Q: An arginine stands beside a row of hydrophobic side chains on a helical face of the target, a VapC family toxin from a type II toxin-antitoxin system of an unclassified Bifidobacterium. The binder is a nanobody.

Target sequence: MIILDTNVVSETFKEDPDSHVAQWLKKQQPSSLRLCSITVAELLYGLRLMPEGRKKRDLSILITRTLLKYNGRTLSFDAASANNYAAIASQRKRAGHNVSIFDTQIAGIAAANHCSIATRNTKDFEDSGLDIINPWEYEG

Starting nanobody: EVQLVESGGGLVQAGGSLRLFCAASGFTISDYHFAWLRQAPGKRREWVALILSDGGTDYADSVKDRFTISRDNAKNTVSLQMNSLKPEDTAIYFCARINVLNYDLWGQGTQVTVSS

Predicted starting complex, target first:
Amino acid sequence: MIILDTNVVSETFKEDPDSHVAQWLKKQQPSSLRLCSITVAELLYGLRLMPEGRKKRDLSILITRTLLKYNGRTLSFDAASANNYAAIASQRKRAGHNVSIFDTQIAGIAAANHCSIATRNTKDFEDSGLDIINPWEYEG
Amino acid sequence: EVQLVESGGGLVQAGGSLRLFCAASGFTISDYHFAWLRQAPGKRREWVALILSDGGTDYADSVKDRFTISRDNAKNTVSLQMNSLKPEDTAIYFCARINVLNYDLWGQGTQVTVSS
């Protein structure tokens, strides 16, 4: 089970996505992929900040289609996630890392659900105890 | 109570047209996104068309350029114009309201049968 970070999902909205990311996604069984509620919040928030127009309307369609595609496979930030959040956040803070609320919430969800995380920004999950995948570095 | 009711289904010859209607009651459609889905005999339910609250639309490749989804907020209806119908379009057609991550309200469906 692999949670797609927001940057991986956003890559799929581009006209010409990075070829390594596209190849990595094509290799995955769709049933093994997950979104999380934090990514949903970030996508919808980013959409609300856009000015009215065709660009916003087109992105609204892509986001809506993507969220419906992951029906039943989008993980929530629940009590188990919150417990894992606290453990990961405290460990990273003691190790001298900046603790990003959004990234640490994603890590808490991943830990609670025994998921890996696919992301471009692997440093943001350093010392989380999770398996981190960078699809931009996929080599076939 | 909150409902969606489909109508306009029936038997039509290949190459013909039908218009489906989805009437909403118990709520106003203006702030909601909607989809049409269909289920052919022995097959899984598949997405057909999407309409956003702002009027943006998208279609499955199999129906693109033949089907048109529209909404009439004043009549509280969503509709699906189906042109150049093929036997492969034979299915029960469902209207569904979209709640961010899922379809949270469904109609009972209307049968469309396309004969060759």

How do the two meet?

A: Every structure and outcome here is a prediction, with no affinity measurement behind it. Numbering runs sequentially along each chain, without an antibody scheme. The binder's framework W47 rests against that arginine, target R65. In CDR2, L50, L52 and D58 together cover target S60, I61 and T64. In CDR3, I98, L101 and Y103 cover target V40, T64, L67 and L68. Each mutant is compared with the parent sequence, the best design so far.

Q: Binder L52 lies against target S60, I61 and T64, while T57 grazes target I61. Is the L52D, T57S mutant expected to keep, gain or lose binding?

A: It is likely to lose a great deal. No reliable pose emerges, so the new contacts are unknown. A short, charged aspartate is probably a poor substitute for leucine against target I61, though T57S may contribute.

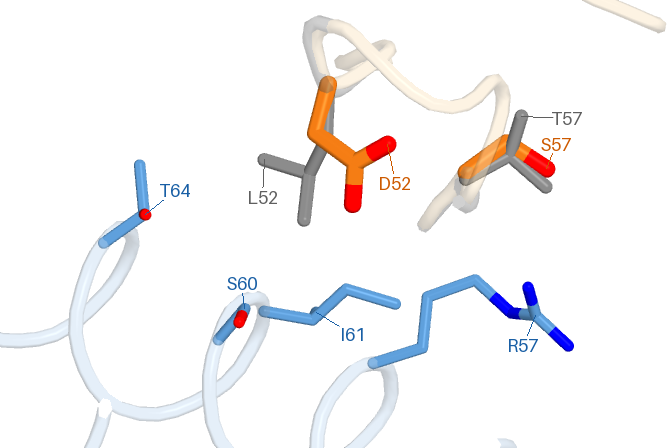
L52D and T57S overlaid on the parent's pose near target R57, S60, I61 and T64, with old side chains gray, new ones orange and target residues blue. These views use one predicted model apiece and draw its polar contacts as dashes; some don't hold up in repeat predictions, and the text doesn't count them.

Q: How would you classify L50H with T57R? Binder L50 meets target T64, and T57 is at the edge of target I61.

A: Strongly affinity-reducing, by prediction. The binder cannot be placed with confidence. Histidine brings polarity to a packing position, and arginine adds positive charge near a helix already bearing arginines, so either could be responsible.

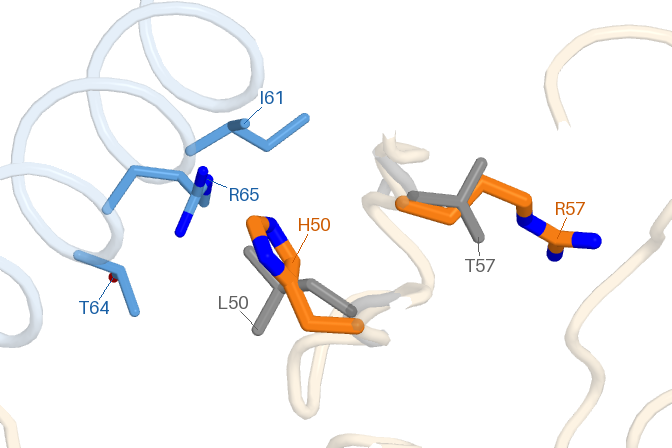
L50H and T57R overlaid on the parent's pose, with target I61, T64 and R65.

Q: Does D54Y with N102I sort as stronger, weaker or unchanged? Binder D54 brushes target R57, and N102 brushes target L68 and N71.

A: A much weaker predicted binder. Y54 lies along target R57 and hydrogen-bonds to target S60, while I102 stays peripheral. These added contacts do not explain the loss.

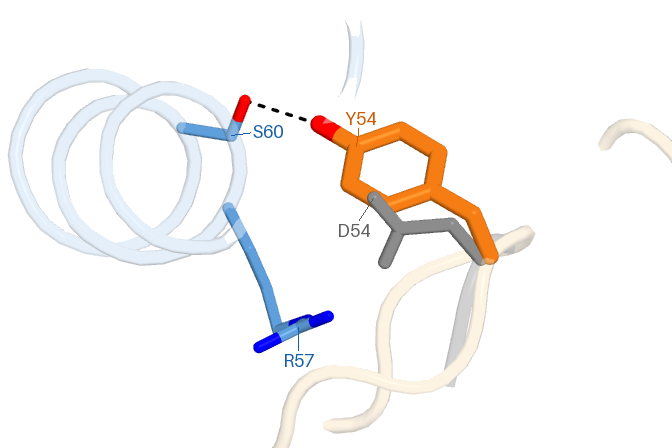
D54Y beside target R57 and S60.

Q: Suppose D54N and L101D are present, changing the aspartate near target R57 and the leucine against target V40 and L67. Is this a poorer binder?

A: No, it is predicted to be a better one, and it becomes the parent sequence. N54 settles against target R57. D101 keeps target L67 but gives up V40, and binder L50 leaves target T64. The contacts offer no clear reason for the gain, and neither mutation can be credited alone.

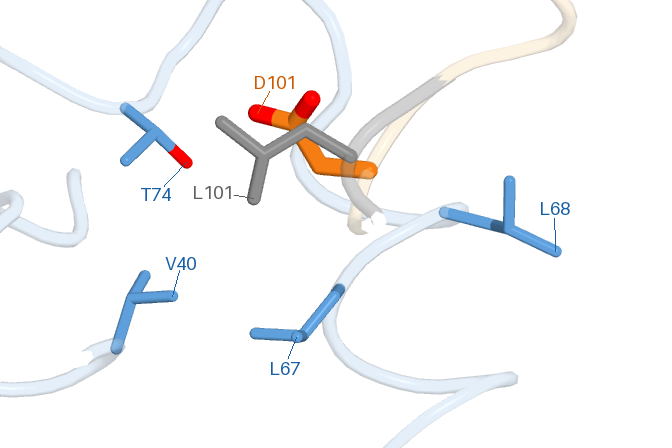
L101D with target V40, L67, L68 and T74.

Q: Binder V100 skims target V40, L44 and L67, and Y103 rests on target L68. Should V100I with Y103L keep, gain or lose binding?

A: It is likely to lose heavily. I100 reaches target L44, and L103 still meets target L68. Perhaps leucine cannot replace the broad aromatic face, or isoleucine crowds the loop, but the contacts show no obvious defect.

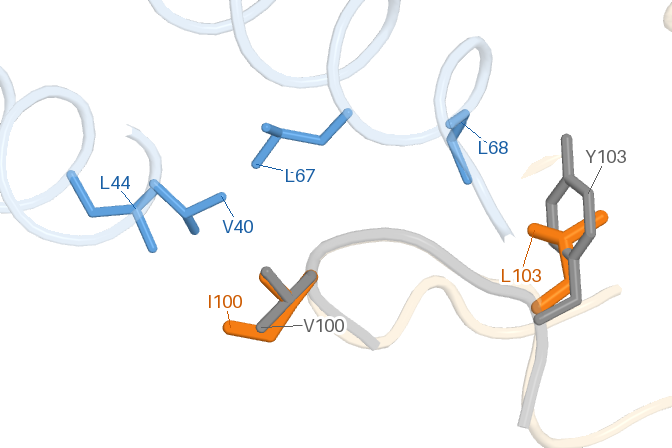
V100I and Y103L with target V40, L44, L67 and L68.

Q: What class fits N54D with I98L? Binder N54 contacts target R57, and I98 spans target T64 and L68.

A: Affinity-reducing, as modelled. D54 stays against target R57, while L98 holds only target L68 and binder L50 regains target T64. Isoleucine's branching may fit better, or restoring the aspartate may undo part of the earlier gain.

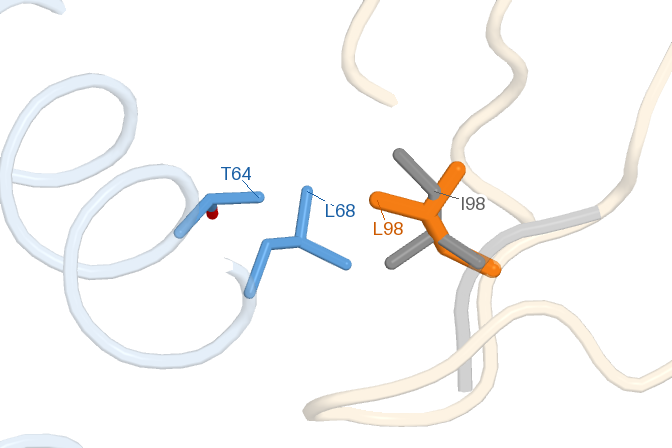
I98L with target T64 and L68.

Q: L52E with I98S changes the leucine over target S60, I61 and T64 and the isoleucine over target T64 and L68. Stronger, weaker or no change?

A: Far weaker in the prediction, with no dependable pose. Two hydrophobic side chains become polar at once, which probably removes much of the nonpolar surface facing the helix.

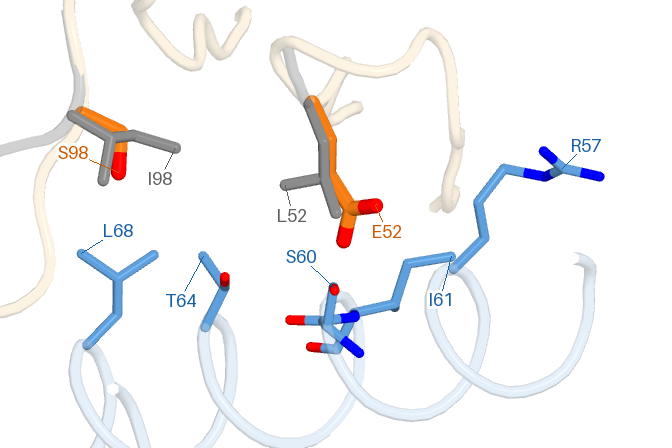
L52E and I98S overlaid on the parent's pose, with target R57, S60, I61, T64 and L68.

Q: Binder N54 lies against target R57, while D58 touches target I61 and forms a salt bridge with target R65. Would N54E with D58E make a poorer binder?

A: Yes, a much poorer one is expected. E58 preserves both interactions, but E54 leaves target R57 and only grazes target S60. Binder L50 regains target T64. The lost packing at position 54 may matter, or the longer glutamate at 58 may hold its bridge less comfortably.

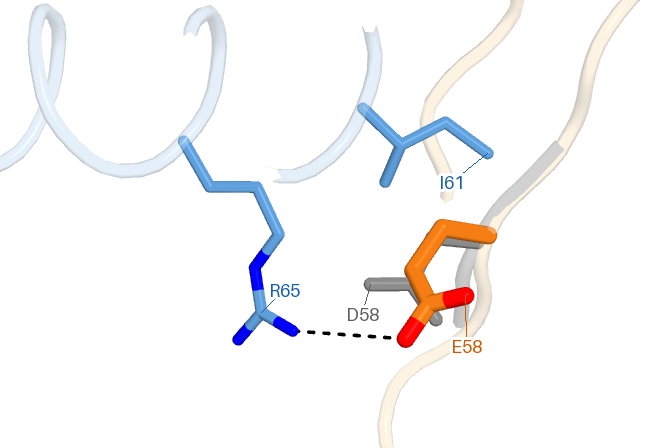
D58E with target I61 and R65.

Q: Is binding kept, gained or lost with I98T and D101Y? Binder I98 contacts target T64 and L68, and D101 contacts target L67.

A: A loss is likely. T98 retains only target L68, and Y101 merely skims target L67, L68 and N71. Binder L50 shifts from target R65 to T64, while binder D58 presses against target R65. Threonine probably supplies less hydrophobic surface, and tyrosine's bulk finds no close fit in compensation.

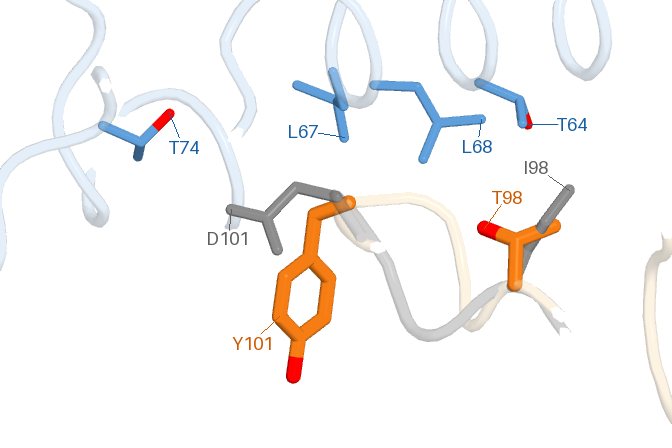
D101Y and I98T with target T64, L67, L68 and T74.

Q: Binder G56 hardly reaches target R57 and I61, and N102 hardly reaches target L68 and N71. Is G56A with N102R enhancing, reducing or neutral?

A: It is predicted to be affinity-enhancing, and both mutations join the parent sequence. A56 nestles against target R57 and I61, while R102 remains peripheral. Binder N54 gains a hydrogen bond to target S60, L50 trades target R65 for I61, and I98 loses target T64. The added methyl plausibly fills a small gap, although the arginine may also help.

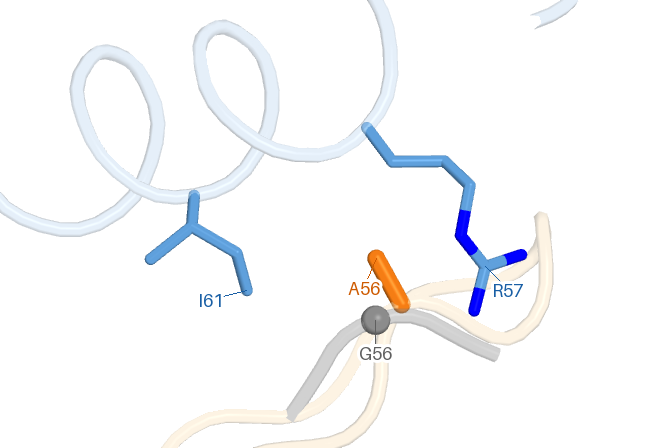
G56A with target R57 and I61.

Q: Which bin takes T57L with D58Y? Binder T57 grazes target I61, and D58 lies against it while pairing with target R65.

A: The weaker bin, by a wide computed margin. No trustworthy pose results. Tyrosine cannot form the salt bridge and needs more room, a plausible cause, though T57L is not ruled out.

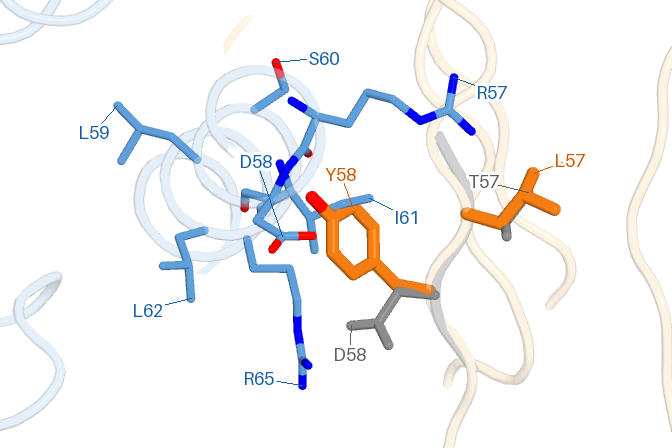
Binder D58Y and T57L overlaid on the parent's pose, with target R57, D58, L59, S60, I61, L62 and R65.

Q: Suppose L50G and D58L replace the leucine on target I61 and T64 and the aspartate paired with target R65. Does binding suffer?

A: Yes, severely, according to the prediction. The pose shifts: G50 has no lasting contact, and L58 meets target R65, L68 and K69. Binder W47 moves from target R65 to L68, L52 leaves target S60 and I61 and picks up R65, and H33 meets target T64. Removing both a packing side chain and the salt bridge probably lets the binder slide along the helix.

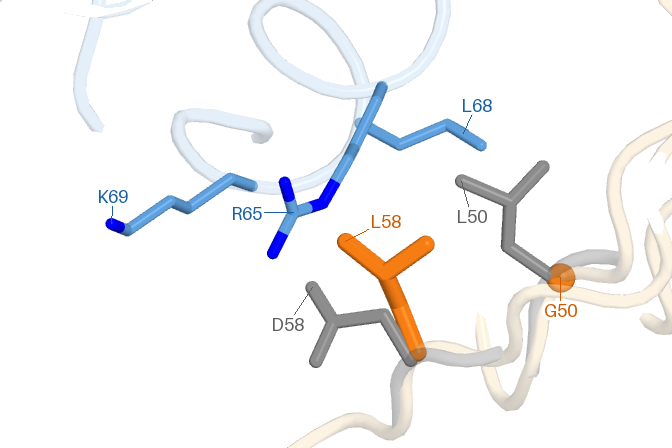
D58L and L50G, with the parent overlaid on the mutant's pose, near target R65, L68 and K69.

Q: Does L52M with R102S keep, gain or lose binding? Binder L52 covers target S60, I61 and T64, and R102 brushes target L68 and N71.

A: A large loss is likely. Both replacements keep the same neighbors, and binder I98 regains target T64, but L50 loses target I61 and N54 loses its hydrogen bond to target S60. Flexible methionine may seat CDR2 less well, or the arginine may matter more than its light contacts suggest.

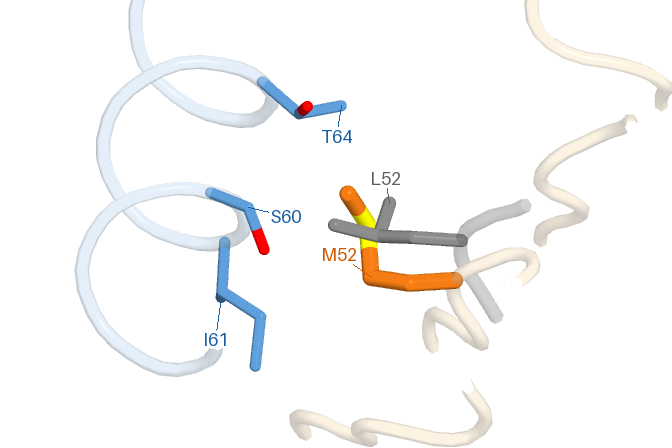
L52M with target S60, I61 and T64.

Q: Binder L50 sits on target I61 and T64, and Y103 on target L68. How is L50S with Y103I classified?

A: Sharply affinity-reducing, as computed. S50 makes no persistent contact, I103 only skims target L68, and binder W47 loses target R65. Smaller side chains seem to thin the packing in both loops.

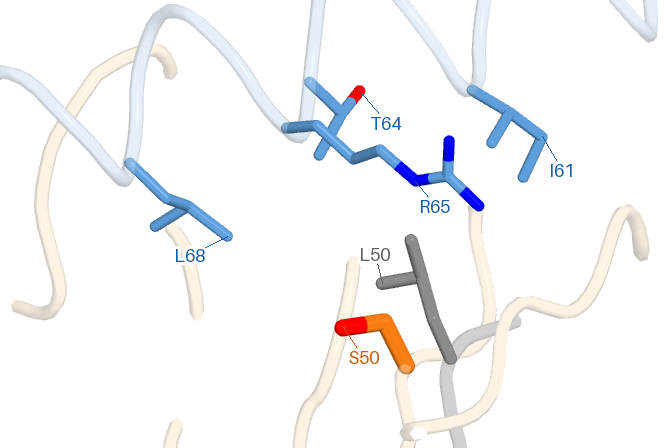
L50S with target I61, T64, R65 and L68.

Q: Where does I29V with T57I sort? Binder I29, in CDR1, has no stable contact, and T57 lightly touches target I61.

A: Essentially no change in predicted binding, so the parent sequence stays. V29 remains away from the interface and I57 still just grazes target I61. Both positions appear peripheral enough to accept these replacements.

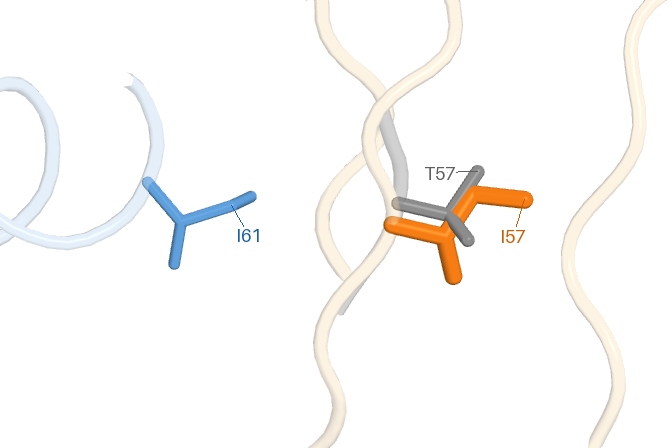
T57I beside target I61.

Q: Suppose H33D and Y103F are present. Binder H33 brushes target T64, and Y103 leans on target L68. Is the binder poorer?

A: No, it is modelled as about as good as before, and the parent sequence is retained. D33 stays marginal, F103 holds target L68, and binder I98 regains target T64. This suggests that the ring at 103 matters more than its hydroxyl.

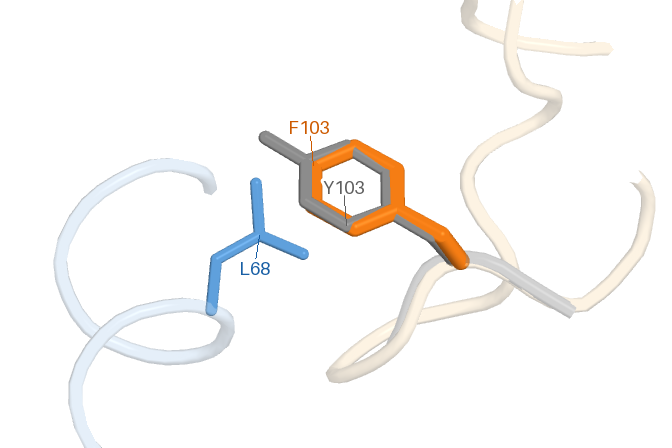
Y103F beside target L68.

Q: Which design is best overall?

A: The one carrying D54N, G56A, L101D and N102R. It is predicted to bind far better than the starting nanobody, with a confidently modelled interface.

Its sequence: EVQLVESGGGLVQAGGSLRLFCAASGFTISDYHFAWLRQAPGKRREWVALILSNGATDYADSVKDRFTISRDNAKNTVSLQMNSLKPEDTAIYFCARINVDRYDLWGQGTQVTVSS

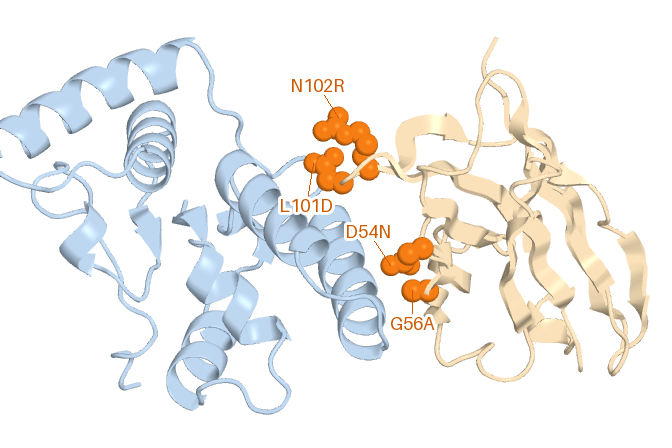
The whole final complex, target pale blue and binder pale orange, with side chains that differ from the start as orange spheres.

Q: What does this target want from a binder?

A: The predictions favor closely fitted hydrophobic cover over target I61, T64 and L68: leucines at binder positions 50 and 52, alanine at 56, isoleucine at 98 and an aromatic ring at 103. Around that patch they favor binder D58 pairing with target R65, W47 resting on the same arginine, and a neutral N54 hydrogen-bonding to target S60. Binder D101 and R102 belong to the favored combination, though their contacts do not show why.

The predictions disfavor mutants that put polar or tiny residues at 50, 52 or 98, or that remove the ring at 103. Even conservative mutations such as L52M, I98L and D58E appear in mutants expected to bind less well. Since the mutations all come in pairs, each single-position preference remains an inference.